# Designing a minibinder against a bacterial plasmid stabilization protein

Target, a bacterial plasmid stabilization protein: MYEILLERQAEKDLKRLPPVIFARIISHLKGLAENPKPVGCRKIVGAEYDWRIRVGDYRIIYELDDKLHTVKVWRIKHRREAYR

Starting minibinder: RKRISLRTLEQEYNRTLRRARARMKRAGLASQEGMLQRLLRTSANIDDFQRRFDRVMNRAERRGQQ

Predicted structure:
């Protein structure tokens, strides 16, 4: 079981989301505690952040630490922000 | 550096919905779940939802006091 740690910017990202999207993202974040590498996750090579998953038009960007059993959530971004 | 718990955020969201529905029931609007869902879908964020919901309910509650 992994501990989910929301960084300050990720918390701010969450608070700006439409309520329906907020609820969906929370559900996916809870899933990371049980399985930090769900189907469809991708490792980000060469970037500051290790992992990404897709939730609709949004991306959850997180760092995985298997030694500490932690998932550190950095950002929740809309896909258009990722491709600007 | 304190981080907010994911469980706390989920509980606050669920409590917001429970409080909204309870207020609707007290105002005689228990059948208006569609209005609640539309506000949840169309609001920019949870704070915007709360402001819009309060506005609708304040109007309804004033009518009920006549």

The structures and effects described here are a structural model's predictions, plausible but not verified by measurement.

## The second helix and the loops

The first mutant combines L40I and R41S in the binder's second helix, where L40 rests on target P19 and R41 grazes target V20. If these swaps were made, binding would probably be compromised, so the starting design remains the parent sequence. The mutant cannot be placed on the target with confidence. Isoleucine and serine both favor helices less than the residues they replace, which may matter, but neither swap can be singled out.

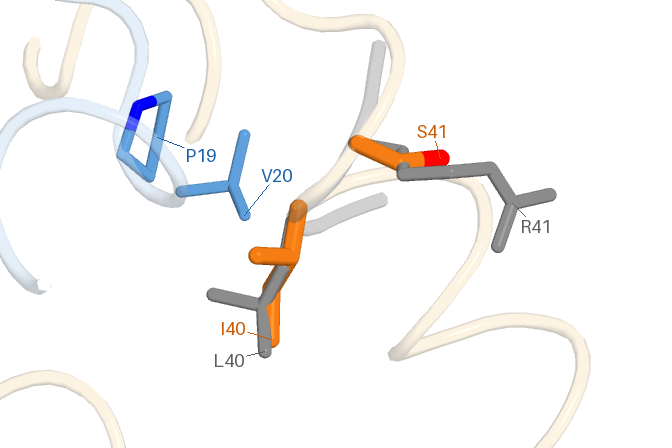
L40I and R41S beside target P19 and V20, with old side chains in gray, new ones in orange and target residues in blue. Here and below, any dashes link polar atoms that lie close in one sampled model; only those that persist from model to model count as bonds in the text.

I4L changes a residue in the binder's N-terminal loop that lies against target E11, while R41M replaces the arginine that grazes target V20. Together they likely make the binder neither tighter nor looser, and neither is kept. Binder M41 settles onto target V20, but binder L4 only brushes target L6, E11 and K15. A gain at one site may offset a loss at the other.

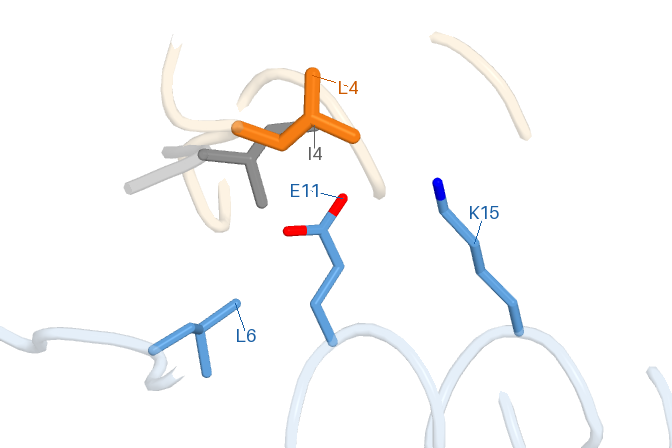
I4L with target L6, E11 and K15.

A44F and I46V lie around the start of the binder's third helix, where A44 skims target R16, L17 and P18, and I46 sits on target P19. This mutant is predicted to be a worse binder than the parent sequence. Binder V46 still meets target P19, and the large F44 ring makes only glancing contacts from target R16 to P19. The ring may find no pocket, or the shorter valine may fill its space less well.

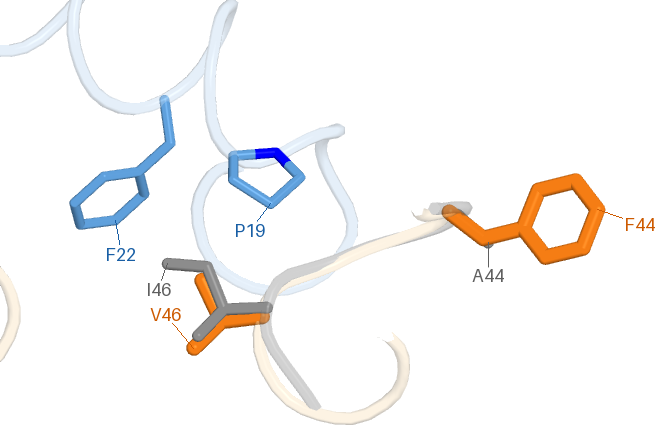
A44F and I46V with target P19 and F22.

## The first helix and its neighbors

L6V shortens a residue in the binder's first helix that touches target I4, I26, L29 and K30. It comes with N45T, at a loop position resting on target R16. With both swaps, binding would probably improve, and this mutant becomes the parent sequence. Binder T45 stays on target R16, while binder V6 trades target K30 for target L6. Binder I4 and L9 now also lie against target L6, and binder I4 forms a backbone hydrogen bond with it. The smaller valine may let the binder draw up to the target's strand, although the threonine could also contribute.

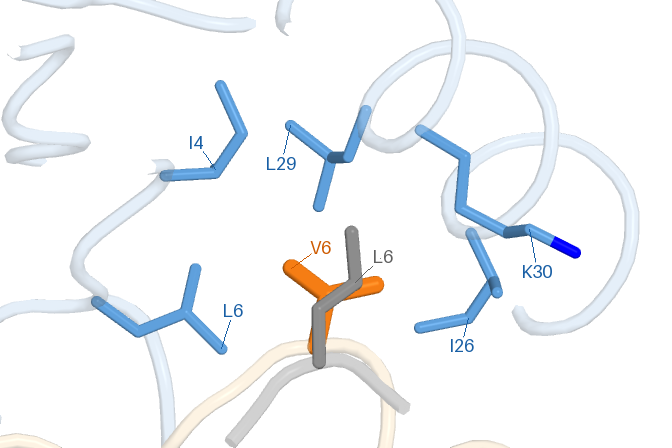
L6V among target I4, L6, I26, L29 and K30.

E10L and Y13F both alter the binder's first helix. E10 lies against target I26 and K30 and forms a salt bridge with that lysine, while Y13 leans on target F22. The pair likely makes a looser binder and is dropped. Binder L10 and F13 keep the same neighbors, but leucine cannot pair with a charge. The lost salt bridge is a plausible cause, though the tyrosine hydroxyl disappears at the same time.

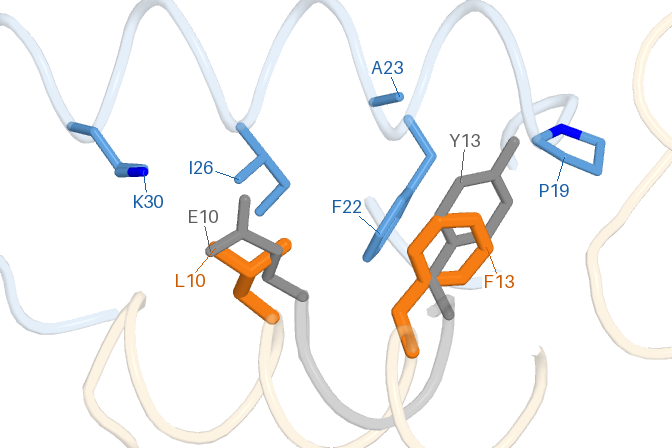
E10L and Y13F with target P19, F22, A23, I26 and K30.

R1L replaces the binder's first residue, which has no stable target partner, and A44V enlarges the alanine skimming target R16, L17 and P18. The mutant is expected to bind less well than the parent sequence. Binder L1 finds no partner either, and V44 makes the same light contacts as alanine, so the contacts do not explain the result.

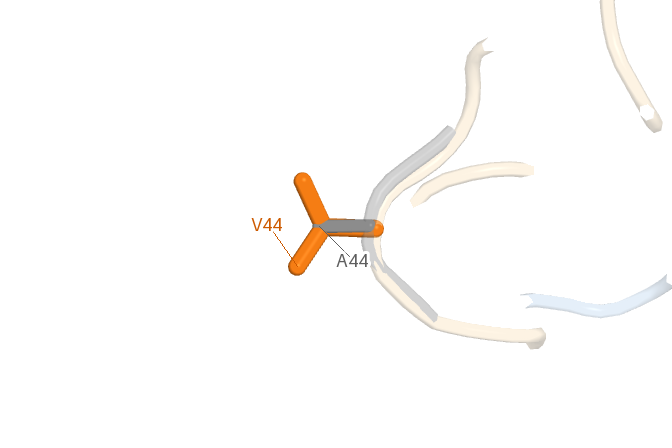
A44V, with no target residue near enough to be drawn.

R1W puts tryptophan at that same free end, and S5V replaces a binder loop serine that lightly touches target L6. If both were made, binding would probably suffer. Binder W1 lies across target L6, E7, K72 and W74, binder R3 gains a salt bridge to target E3, and binder L9 reaches target I26. However, target L6 loses its backbone hydrogen bond to binder I4 and its packing with binder V6 and L9. The new contacts seem to be worth less than the strand pairing they displace.

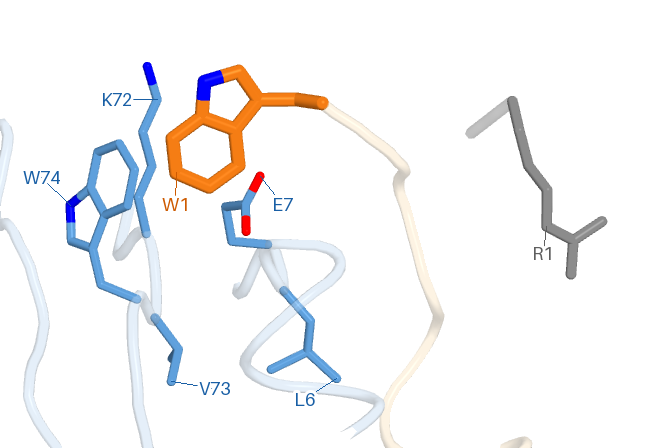
R1W with target L6, E7, K72, V73 and W74, the old binder overlaid on the new pose.

E10Y replaces the binder glutamate that touches target I26 and pairs with target K30. F49D accompanies it, changing a third-helix phenylalanine that just reaches target P19. These swaps likely make a far looser binder, and no reliable bound arrangement emerges. Tyrosine cannot form the salt bridge, and a charge in place of phenylalanine might disturb the binder's own fold. Either or both could be responsible.

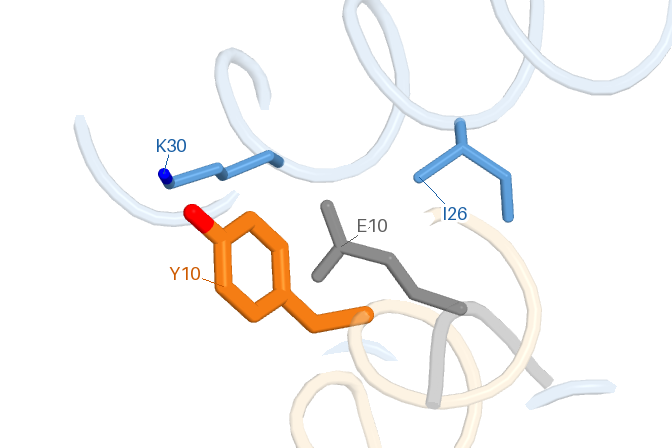
E10Y beside target I26 and K30.

## The patch around target P19, V20 and F22

I46M is a lone swap at a binder residue that now rests on both target P19 and F22. The mutant is predicted to be a worse binder than the parent sequence. Binder M46 keeps target P19 but loses F22. Methionine is also hydrophobic, so the site probably depends on the particular branched shape of isoleucine.

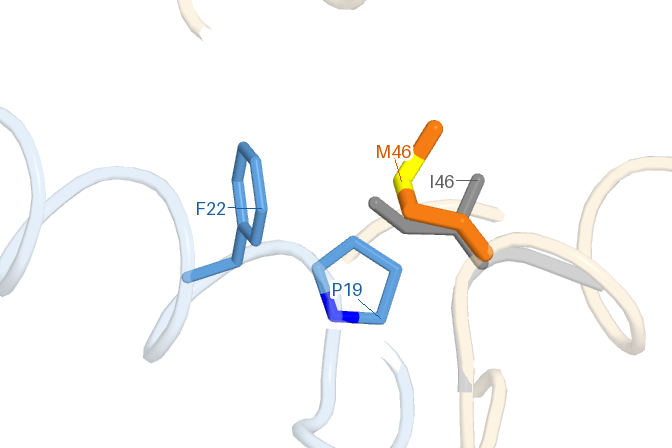
I46M with target P19 and F22.

Y13F returns, this time with R41L. In the parent sequence, binder Y13 leans on target F22 and binder R41 only grazes target V20. If these swaps were made, binding would probably improve, and both are carried forward. Binder F13 touches target P19 as well as F22, and binder L41 sits against target V20. Nonpolar side chains plausibly suit this nonpolar patch, though neither swap is tested alone. The result also points toward E10L as the costlier half of the earlier E10L and Y13F pair.

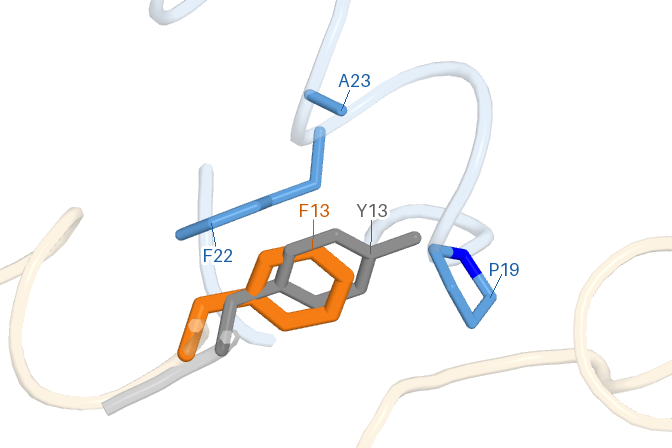
Y13F with target P19, F22 and A23.

## The edge of the target's strand

I4D replaces the binder isoleucine that lies against target L6 and E11 and hydrogen bonds to the backbone of target L6. Next door, S5F replaces a serine that brushes target E3, I4 and L6. The pair likely loosens binding relative to the parent sequence. Binder D4 has no lasting contact, binder F5 takes over target E11, and binder R3 loses target L6 and E7, salt bridge included. Aspartate offers little nonpolar surface and may be repelled by target E11, although the new ring could also shift the loop.

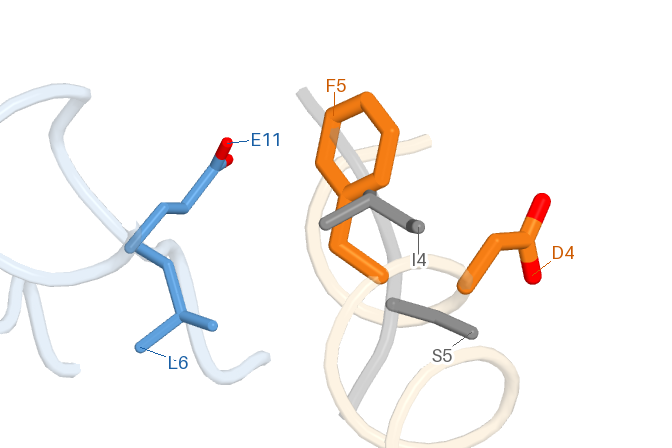
I4D and S5F with target L6 and E11, the old binder overlaid on the new pose.

K2L changes a binder lysine that skims target L6 and R8, and V6L restores the original leucine. Binder V6 nestles among target I4, L6, I26 and L29, with a backbone hydrogen bond to target I4. This mutant is modelled as a worse binder than the parent sequence. Binder L2 gains target L5, but binder L6 keeps only target L6 and L29 and loses the hydrogen bond. Binder R3 again lets go of target L6 and E7. This fits the idea that leucine is too bulky for close strand pairing, though K2L may share the blame.

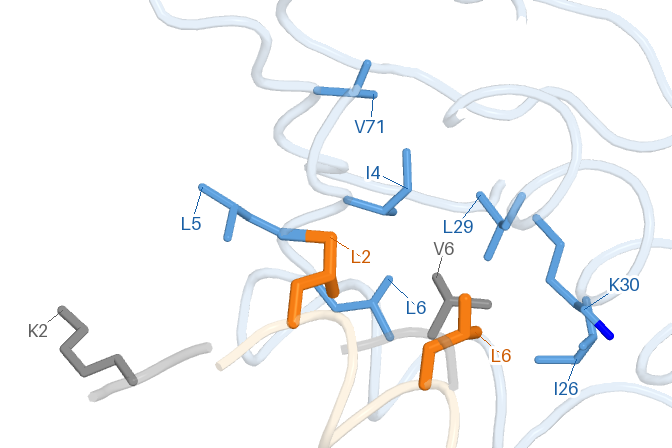
V6L and K2L with target I4, L5, L6, I26, L29, K30 and V71.

## The connecting loops

S31D adds a negative charge at a binder loop position with no regular target contact. If it were made, binding would probably be about unchanged, and the parent sequence keeps serine. Binder D31 also stays clear of the target, which likely explains the indifference.

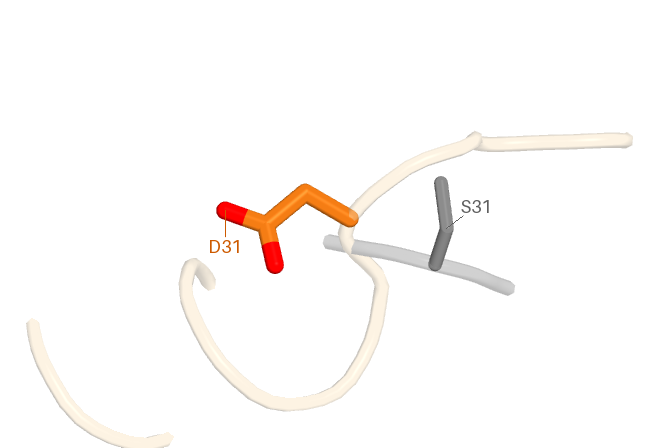
S31D, with no target residue near enough to be drawn.

T45V exchanges a hydroxyl for a methyl group on the binder loop residue that rests on target R16. It likely makes the binder far looser, and the mutant has no dependable placement on the target. The two side chains are nearly the same shape, so polarity probably matters. Threonine and the original asparagine can both cap the start of a helix with a hydrogen bond, and this position directly precedes the third helix. Valine cannot, though the capping role is only an inference.

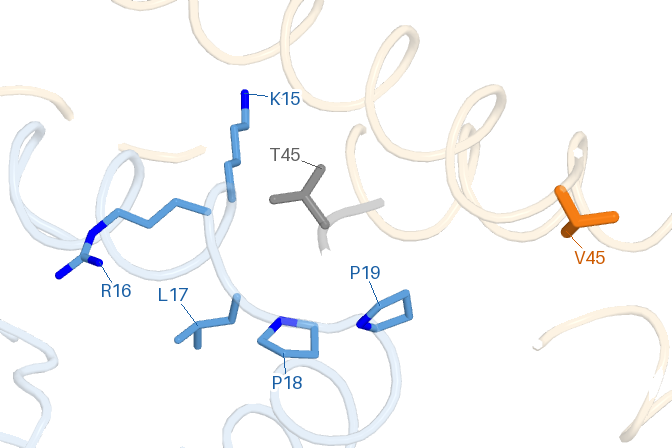
T45V overlaid on the earlier design's pose, with target K15, R16, L17, P18 and P19.

## The helical faces and the N-terminal loop

E10D shortens the acidic binder residue that touches target I26 and forms the salt bridge with target K30. The mutant is predicted to be a better binder and becomes the parent sequence. Binder D10 keeps the same packing and salt bridge, so the contacts alone do not account for the gain. A shorter side chain may give up less freedom when it pairs with the lysine.

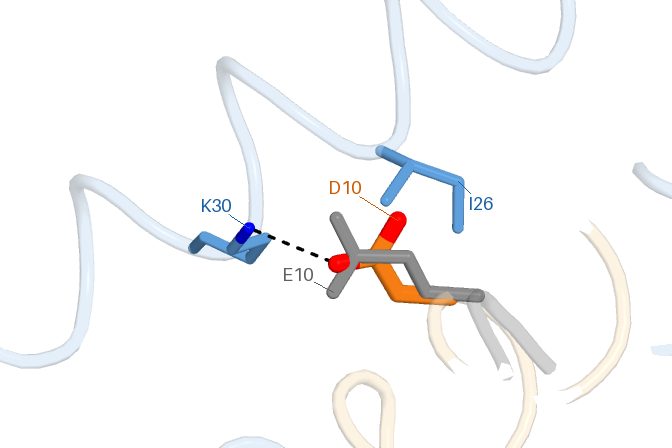
E10D beside target I26 and K30.

F13W enlarges the binder ring lying on target F22, and L40Q puts a polar side chain in place of the binder leucine on target P19. With these swaps, binding would probably be compromised. Binder W13 touches target P19 and F22, and binder Q40 still meets target P19, so no partner is lost. An amide may be a poorer match for the proline ring, or tryptophan may crowd the patch.

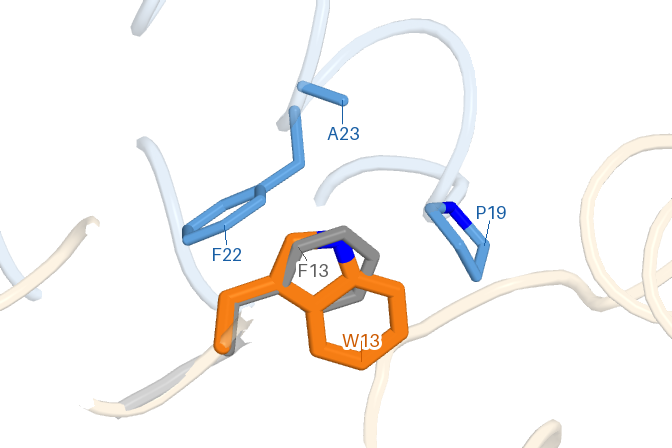
F13W with target P19, F22 and A23.

Q50I and Q65L replace glutamines in the binder's third helix, neither of which holds a target contact. They likely make the binder neither tighter nor looser and are not kept. The new side chains do not engage the target either, so their added nonpolar surface presumably goes unused.

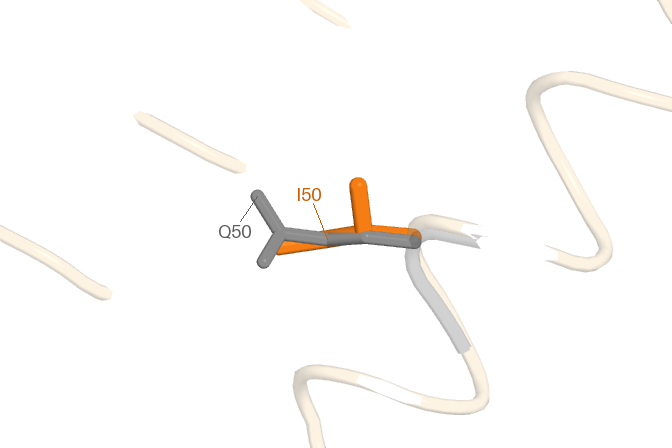
Q50I, with no target residue near enough to be drawn.

I4E places an acid at the binder position that pairs with the backbone of target L6 and lies against target L6 and E11. I46L reshapes the binder side chain resting on target P19 and F22. This mutant is expected to be a far worse binder than the parent sequence. Binder E4 keeps only target E11, and binder L46 merely brushes target L17 and P19. Binder R3 moves off target L5 and K72, while binder F13 picks up target A23. Weakening the strand pairing and the nonpolar patch at once may explain the size of the drop.

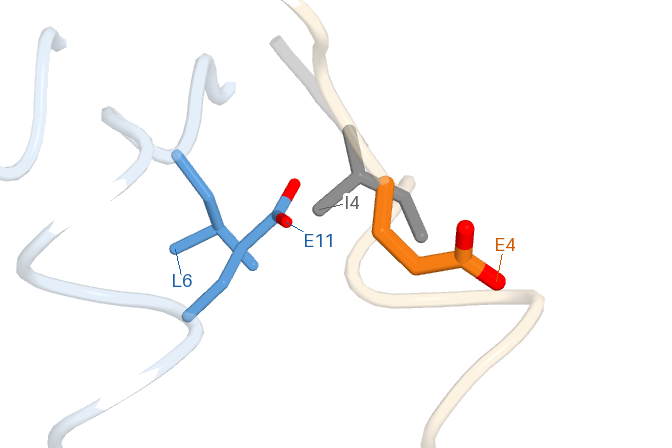
I4E with target L6 and E11.

## The whole interface

The best design overall is the E10D mutant, which also carries L6V, Y13F, R41L and N45T. It is predicted to bind far better than the starting design, and its interface is modelled with confidence.

Final sequence: RKRISVRTLDQEFNRTLRRARARMKRAGLASQEGMLQRLLLTSATIDDFQRRFDRVMNRAERRGQQ

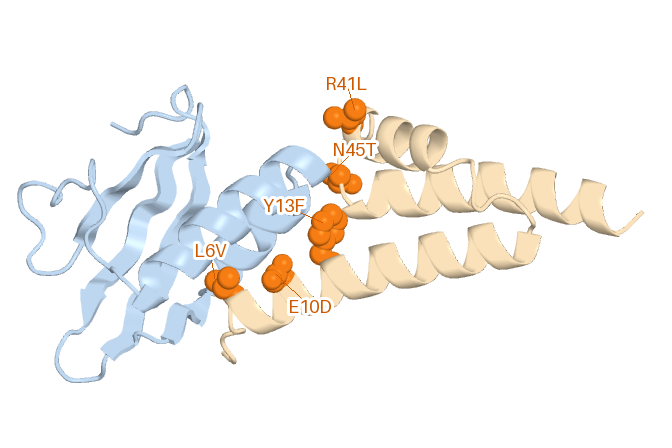
The final complex, with the target in pale blue, the binder in pale orange and side chains that differ from the start as orange spheres.

Along the target's strand, the predictions favor close backbone pairing supported by compact hydrophobic side chains. Binder I4 and V6 hydrogen bond to the backbones of target L6 and I4 respectively, binder L9 helps cover target L6, and binder R3 forms a salt bridge with target E7. Beside target I26 and K30, they favor an acid at binder position 10, with aspartate ahead of glutamate.

Over target P19, V20 and F22, they favor a nonpolar surface made of binder F13, L40, L41 and I46, with isoleucine preferred to methionine at 46. Binder position 45, next to target R16, appears to need a small polar residue such as threonine.

The predictions clearly disfavor valine at binder position 45. Less certainly, because these swaps come in pairs, they argue against acids at binder position 4, leucine at 6, uncharged residues at 10, replacing the leucine at 40, and larger or more hydrophobic side chains at 1, 5 and 44. The swaps at binder positions 31, 50 and 65, away from the interface, bring no predicted benefit.